# Reviewing a minibinder for the repressor SdpR

A tryptophan on a helix of SdpR, a transcriptional repressor from Actinomycetes, lay among leucines and charged side chains at the site contacted by this 88-residue minibinder. Nothing here was measured: every structure and every effect on binding is a prediction.

Target sequence: MHALDVLGDPVRRRTLELLAEGERSSGEVSSVIRAEFGISQPAVSQHLRVLREAGFASVRAEGTRRLYAVEAAPLREVDRWLDRFRGFWEQRLDALGTELARGKRQRRLDQGRGGDSQKPTEKPKNGTDTS

Starting binder: MSEAKRKLLLEMMEFYMKLFKTVAGDKEELTPLERMLANRIMENMLEVVKRVSPDIYEDLKKMLDTATTREDYQKILDEYEEKIKAAQ

Predicted complex (target, then binder):
């Protein structure tokens, strides 16, 4: 699951924003998220599990409480993932430029000789079209 | 610019528009995280544009520097499309 798939869910984005304001227990997260989105407690727990398993959140024990915190490292993974897309588009632009500069010969399309001495004087399209 | 390059840049815009819509949701006001993601997506696209046309890049970058709402980001995509279609 790509990081943007994890972050494509508005509940998970809001959960991370809450955790960015400070560590929170699952109950504190659940209280806010259930009120804002109207989803069930199991649904909130599932979102927290997805975030933790994807590395966007960590949990630690503090006495009798378990506190969730946001982790920044997967956000750097998003940037690296985006950089691969930029590279993909840059490579396609570079390849297109090389191909245009070489001037490609059309594969041996025969040529007829057919209507040549009466050359169609009209444009446009193919072979002749070209423009 | 060649028609092949123009077509490629419009195809690229469609790709980044889908990424933006994945993270921006449907609400008009974007949260801070949504704005951060939208900015990174747009900047990533604009770095490719910079290689093709520094002038188009500068115009779109100025718009991005002040973007805060979903409408602001959509205007950048609309302007991108207009400028690429009109580019010589």
């Amino acid at each position: 699951m790509h990081a943007l798939d994890v972050l494509g869910d508005p509940v998970r984005r809001r959960t991370l924003e809450l955790l960015a304001e400070g560590e929170r227990s699952s109950g504190e997260v659940s209280s806010v998220i259930r009120a804002e989105f109207g989803i069930s407690q199991p649904a909130v727990s599932q979102h927290l599990r997805v975030l933790r398993e994807a590395g966007f959140a960590s949990v630690r024990a503090e006495g009798t409480r378990r506190l969730y915190a946001v982790e920044a490292a997967p956000l750097r993974e998003v940037d690296r993932w985006l950089d691969r897309f930029r590279g993909f588009w840059e490579q396609r632009l570079d390849a297109l430029g090389t191909e245009l500069a070489r001037g490609k010969r059309q594969r041996r399309l025969d040529q007829g000789r057919g209507g040549d001495s009466q050359k169609p004087t009209e444009k446009p399209k193919n072979g002749t079209d070209t423009s | 610019m060649s028609e092949a390059k123009r077509k490629l840049l419009l195809e690229m815009m469609e790709f980044y528009m889908k990424l933006f819509k994945t993270v921006a949701g449907d609400k008009e006001e974007l949260t801070p995280l949504e704005r951060m993601l939208a900015n990174r997506i747009m900047e990533n696209m604009l770095e490719v544009v910079k290689r093709v046309s520094p002038d188009i890049y500068e115009d779109l970058k100025k718009m991005l520097d002040t973007a805060t709402t979903r409408e602001d980001y959509q205007k950048i995509l609309d302007e991108y499309e207009e400028k690429i279609k009109a580019a010589q």

The binder's first helix surrounded that tryptophan, target W89, while its second ran from target R13 and E17 past L82 to L93. Each mutant was built on, and compared with, the best design so far, called the template.

## L37->R/N44->Y

L37->R/N44->Y was flagged as probably far looser than the template, and could not be placed reliably on the target. Binder L37 had rested against target L7, while N44 hydrogen-bonded to target D83 and the backbone of L82. A charge beside a leucine, or a bulky ring in place of a small amide, could each have been responsible.

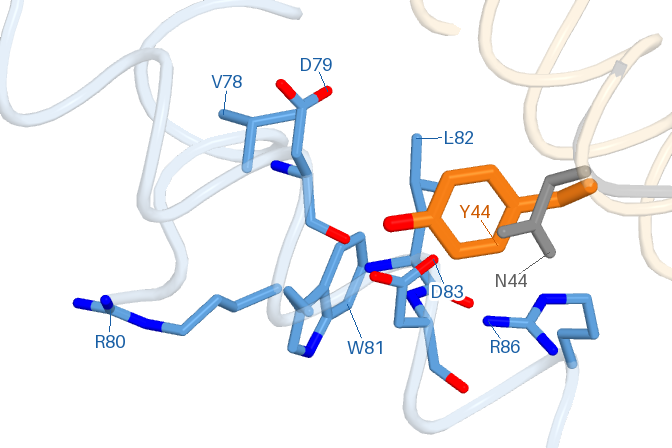
N44->Y overlaid on the earlier pose near target L82, D83 and R86, with the old side chain gray, the new one orange and target residues blue. In every panel, a dashed line is a polar contact in that particular model; the text follows the consensus of the predictions, so the two can differ.

## F15->M/V52->A

With F15->M/V52->A, the modelled complex stayed about as strong, and the template was retained. Methionine met target F85 and W89 as phenylalanine had, and alanine still reached target L93. Both positions seemed to tolerate another nonpolar side chain.

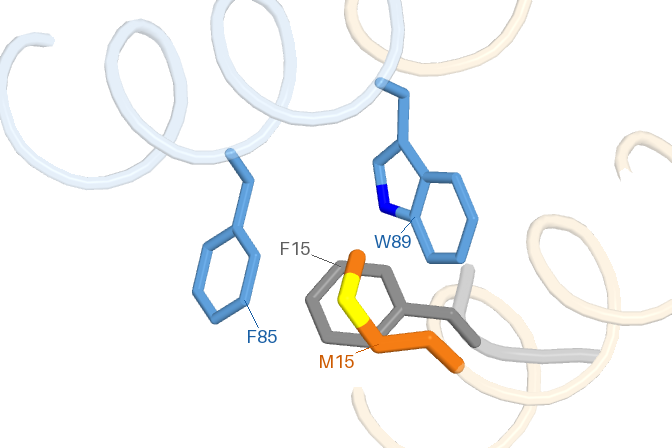
F15->M beside target F85 and W89.

## Y16->N/E34->R

I'd call Y16->N/E34->R a predicted loser for binding. Asparagine gave up the tyrosine's contact with target W89. Binder E34 had formed a salt bridge with target R13; arginine paired with target E17 instead, but brought a like charge close to R13. Lost aromatic packing and repulsion were both plausible costs.

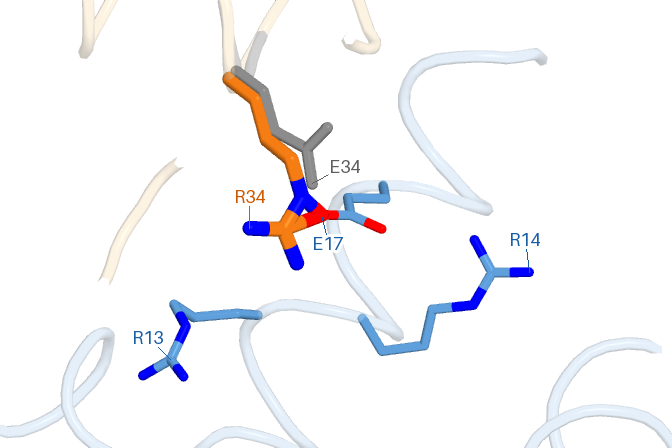
E34->R near target R13, R14 and E17, with the old binder overlaid on the new pose.

## E34->D/N44->M

Once the binder underwent E34->D/N44->M, its complex was predicted to form far less readily. Aspartate preserved the salt bridge to target R13, though not the packing against it. Methionine lay against target L82, D83 and R86 without the asparagine's hydrogen bonds, suggesting that nonpolar contact was a poor substitute there.

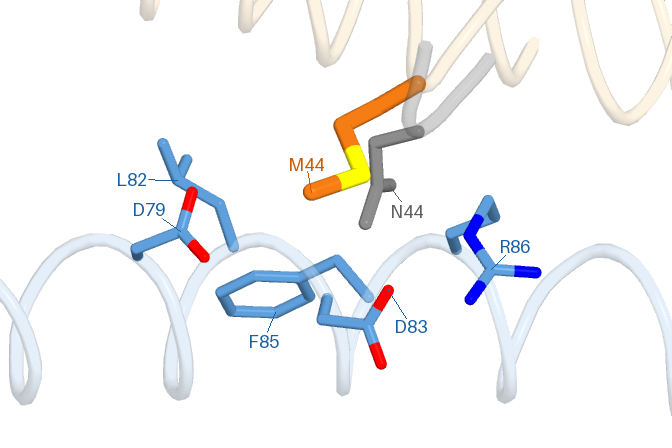
N44->M among target L82, D83 and R86.

## L9->F/L33->V

L9->F/L33->V was flagged as probably looser than the template. Phenylalanine maintained the leucine's contact with target L93. Binder L33 had touched target R13, L16 and E17, with a backbone hydrogen bond to E17, whereas the shorter valine found no lasting partner. That made position 33 the likelier source of the loss.

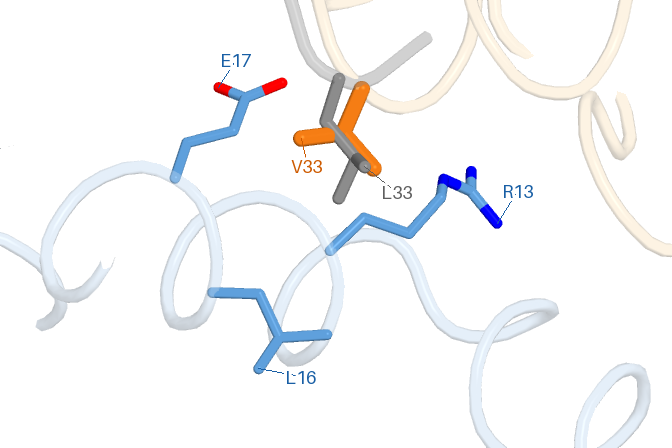
L33->V near target R13, L16 and E17.

## M12->G/M36->A

Owing to M12->G/M36->A, the modelled complex weakened. The binder's methionines had covered target W89 and L75, respectively; glycine only grazed W89, and alanine no longer held L75. Both edits removed nonpolar surface, and glycine may also have destabilized the first helix.

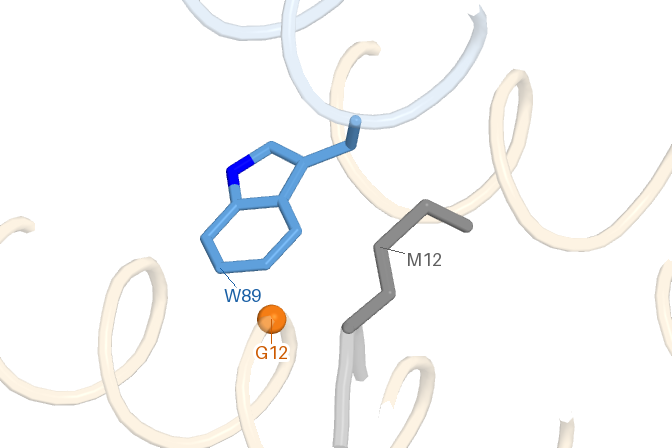
M12->G beside target W89.

## A4->L/L19->G

I'd count A4->L/L19->G as a predicted loss. Leucine at binder position 4 met target L96, as alanine had. Binder L19 had leaned on target W81, but glycine merely brushed target L4. A gap in the packing or a more flexible helix could explain the result.

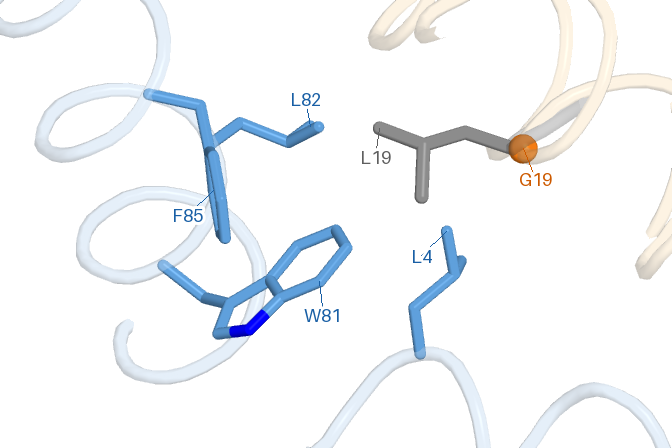
L19->G near target L4, W81 and F85.

## L33->Y/N44->M

After L33->Y/N44->M, the complex was expected to form far less readily, and no dependable binding arrangement emerged. The edits replaced the leucine beside target L16 and the amide that bonded to target L82 and D83. With the new contacts unknown, their effects could not be separated.

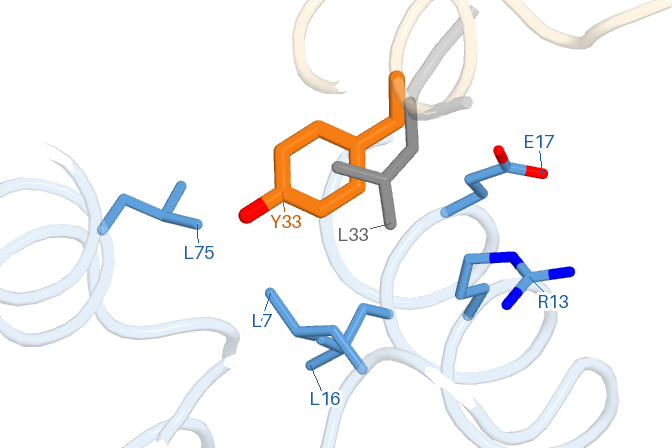
L33->Y overlaid on the earlier pose near target R13, L16 and E17.

## Y16->V/I41->M

Y16->V/I41->M came out as probably looser than the template. Valine touched target F85 instead of W89, and methionine only skimmed target L82, which isoleucine had contacted. Binder F15 also left W89, and N44 lost its bond to the L82 backbone, so the disturbance appeared to spread to neighbors.

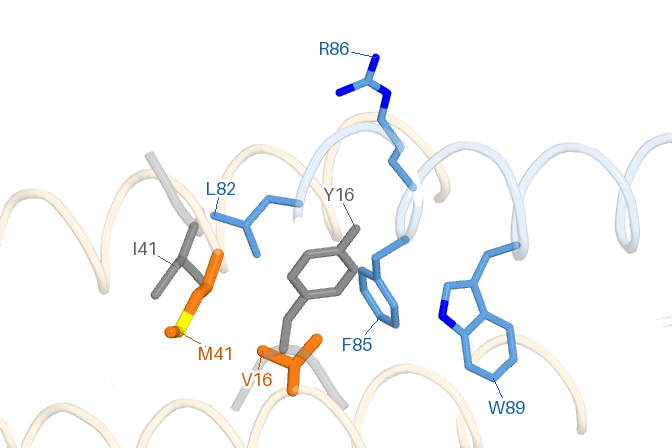
Y16->V/I41->M near target L82, F85 and W89.

## R40->I/V48->F

With R40->I/V48->F, the computed complex weakened. Isoleucine stayed against target D79 but could not replace the arginine's salt bridge. Phenylalanine met the same target residues as valine, R86, W89 and E90. Its bulk may have wedged the helix outward, since binder I41 lost its contact with target L82 and N44 its hydrogen bond there.

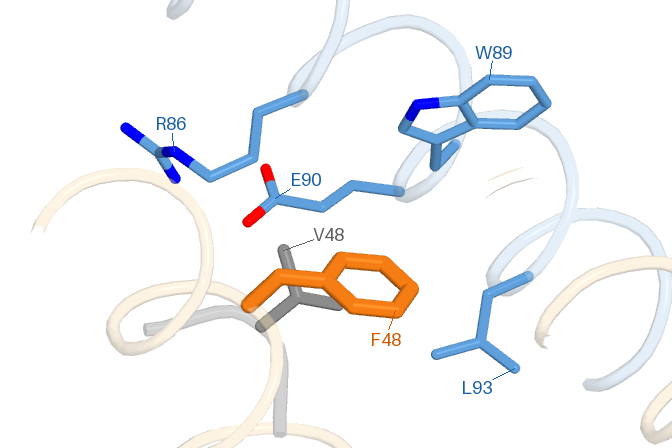
V48->F among target R86, W89 and E90.

## A4->E/Y16->R

I'd call A4->E/Y16->R a heavy predicted loss, with no trustworthy placement on the target. Binder A4 and Y16 had faced target L96 and W89. Both edits put charge against largely nonpolar surface, where shedding water was probably costly.

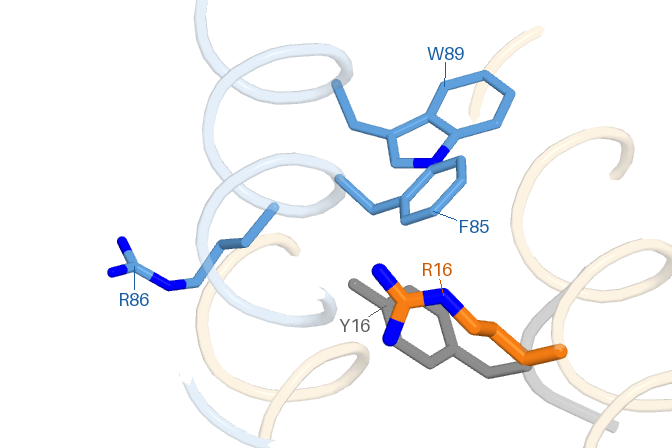
Y16->R near target F85, R86 and W89.

## A4->R/L33->E

Given A4->R/L33->E, the complex was predicted to form far less readily. Arginine retained the alanine's contact with target L96 and added a salt bridge to target E99. Glutamate held none of the leucine's contacts, perhaps because an acid suited neither target L16 nor E17. Any benefit from the new bridge was outweighed.

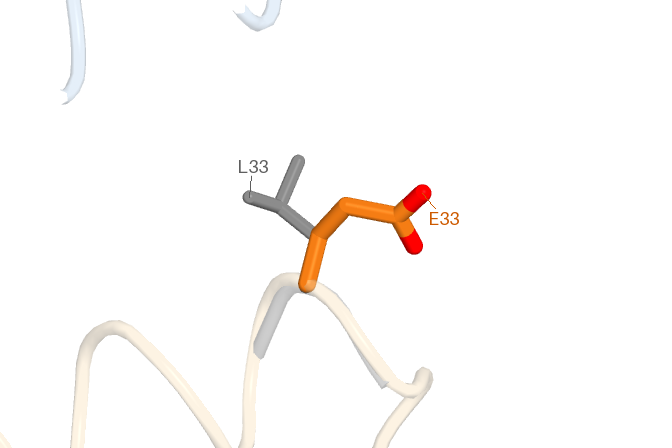
L33->E, with the old binder overlaid on the new pose and no target residue near enough to draw.

## R40->E/N44->W

R40->E/N44->W was flagged as probably far looser than the template. Glutamate turned the salt bridge with target D79 into an encounter between like charges. Tryptophan spread across target D79, L82, D83 and R86 but lacked the asparagine's hydrogen bonds. Broader contact evidently did not make up for the lost polar pairings.

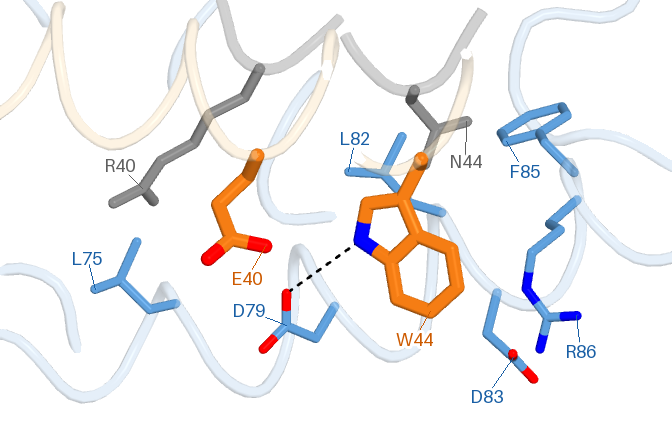
R40->E/N44->W near target D79, L82, D83 and R86.

## V23->Y/A24->S

Owing to V23->Y/A24->S, the modelled complex strengthened, and this mutant became the template. Binder V23 had offered a backbone hydrogen bond to target R13. Tyrosine instead lay against target L4, L7 and G8 and hydrogen-bonded to the L4 backbone. Serine had no stable partner, where alanine had grazed R13, so the ring's reach into that nonpolar patch was the likelier benefit.

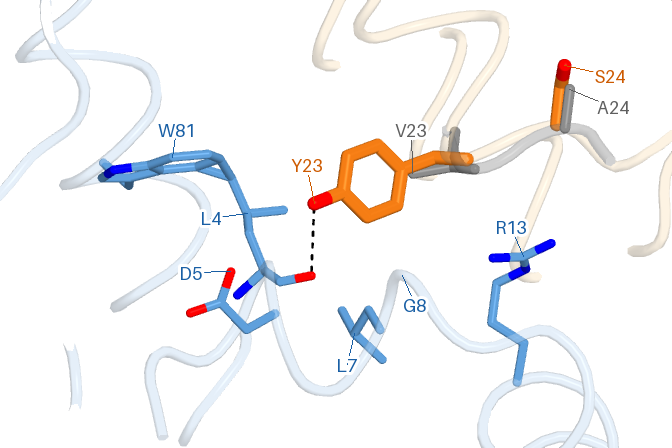
V23->Y/A24->S near target L4, L7, G8 and R13.

## K5->Q/K7->I

I'd call K5->Q/K7->I neutral for predicted binding, and neither edit was carried forward. Glutamine settled against target L96, which lysine had only brushed. Binder position 7 stayed clear of the target with either side chain. Both positions appeared peripheral.

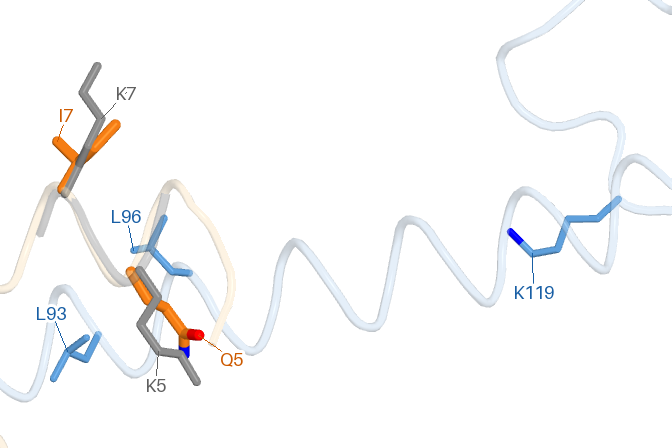
K5->Q/K7->I near target L93 and L96.

## E34->F/V52->Y

Once the template underwent E34->F/V52->Y, its complex was predicted to form far more readily, and this mutant took over as template. Phenylalanine traded the salt bridge with target R13 for contact with target L7, R13, L16 and E17. Long charged side chains have nonpolar stems, and the ring probably exploited these along with the leucines.

Tyrosine kept the valine's contact with target L93, extended to E90 and D94, and hydrogen-bonded to D94 and the E90 backbone. Elsewhere, the backbone of binder T22 bonded to target R13, and those of D26 and K27 to target E17, although binder Y23 lost its hydrogen bond. Neither ring was tested alone, so the credit belonged to the pair.

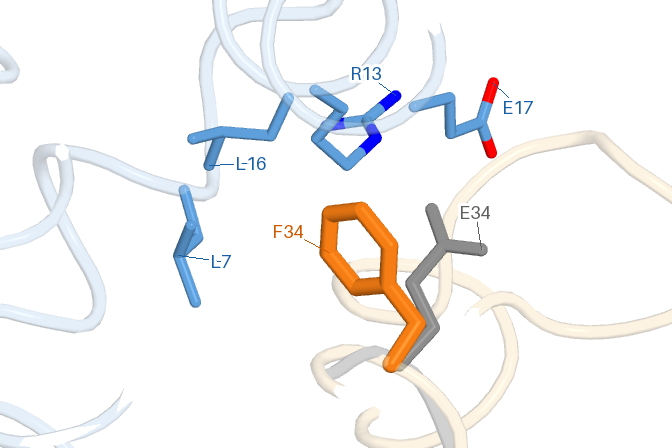
E34->F among target L7, R13, L16 and E17, with the old binder overlaid on the new pose.

## Y16->F/L33->Y

Y16->F/L33->Y was flagged as probably far looser than the template. Phenylalanine still met target W89. By now, binder L33 sat among target F56, V70, A72 and L75; tyrosine lost F56 and A72, reached A20 and hydrogen-bonded to the E71 backbone. Binder K27 also lost its backbone bond to target E17. A poor fit for the larger ring was plausible, but the missing hydroxyl at position 16 could also have mattered.

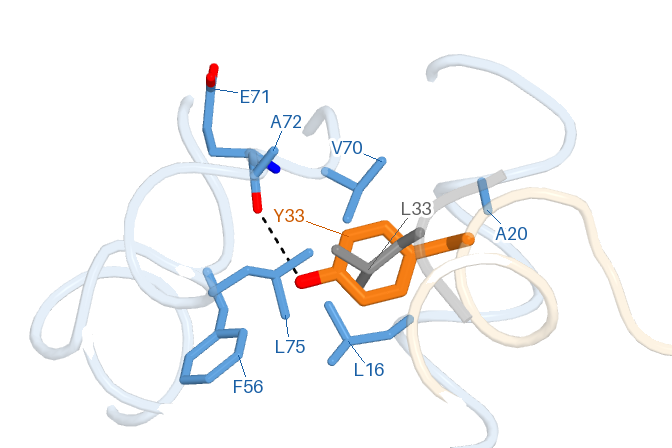
L33->Y near target A20, F56, V70, E71 and L75.

## S2->I/Y16->K

With S2->I/Y16->K, the modelled complex weakened sharply, and the binder's position became uncertain. Binder S2 had only grazed target L100, whereas Y16 had lain against target W89. Swapping that ring for a flexible, charged chain seemed the likelier cause.

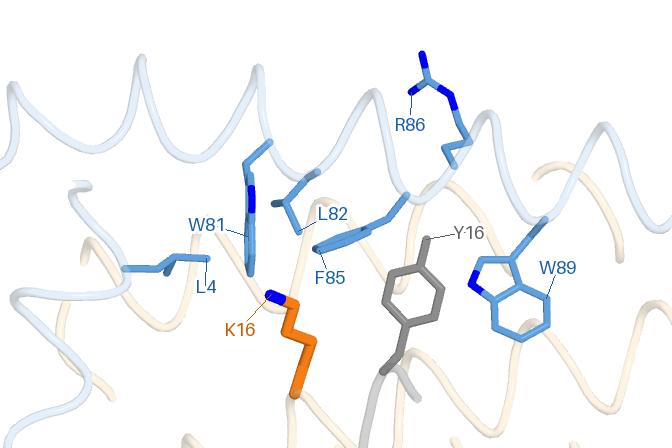
Y16->K overlaid on the earlier pose near target F85, R86 and W89.

## L8->M/E11->N

I'd judge L8->M/E11->N neutral for predicted binding, and the template stayed unchanged. Methionine kept the leucine's contacts with target W89, R92 and L93 and added L96. Asparagine only brushed W89, which glutamate had rested against. The small gain and loss may have cancelled, or neither mattered much.

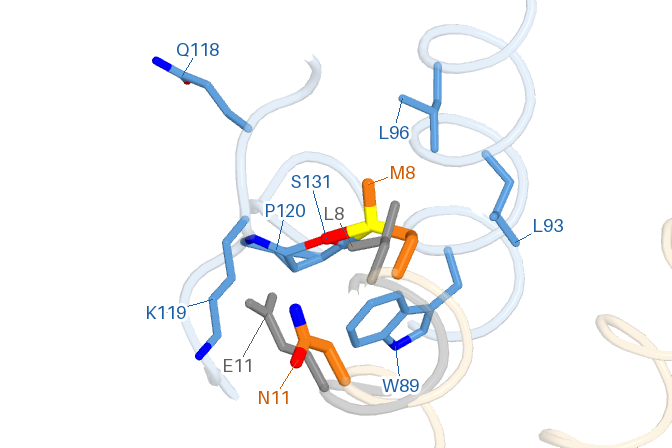
L8->M/E11->N near target W89, L93 and L96.

## The final design and what the target wants

The best design carried V23->Y/A24->S and E34->F/V52->Y. It was predicted to bind far better than the starting binder, with a confidently modelled interface.

Final binder: MSEAKRKLLLEMMEFYMKLFKTYSGDKEELTPLFRMLANRIMENMLEVVKRYSPDIYEDLKKMLDTATTREDYQKILDEYEEKIKAAQ

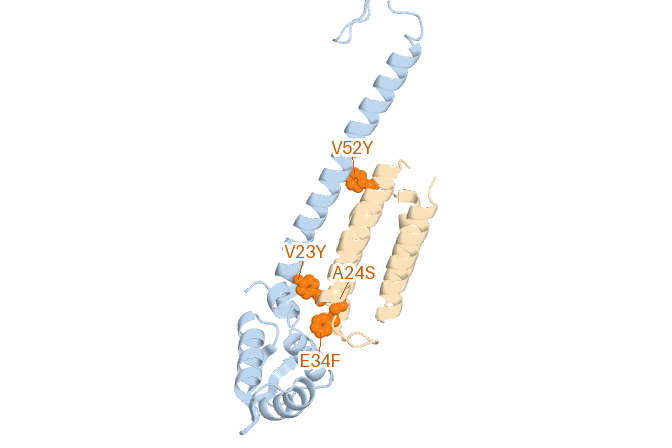
The whole final complex, with the target pale blue, the binder pale orange and side chains that differ from the start as orange spheres.

Because edits came in pairs, preferences at single positions remained inferences. The predictions favored aromatic rings at both ends of the interface: tyrosine at binder position 23 against target L4, L7 and G8, phenylalanine at 34 against target L7, R13, L16 and E17, and tyrosine at 52 beside target E90, L93 and D94.

Around target W89, they favored largely nonpolar cover from binder L8, M12, F15 and Y16, with L19 nearby. Methionine was tolerated at 8 and 15, but every mutant that replaced Y16 fared worse. Near target L75, they favored flexible, medium-sized hydrophobes at binder positions 33, 36 and 37; mutants with valine, glutamate or tyrosine at 33 all lost ground.

In the middle, the predictions favored polar partners: binder R40 for the charge of target D79, and the small amide of N44 for the backbone of target L82. Every mutant with a larger residue at 44 fared far worse. They also argued against glycine in the first helix, charge on the nonpolar patches, and like charges facing target R13 or D79.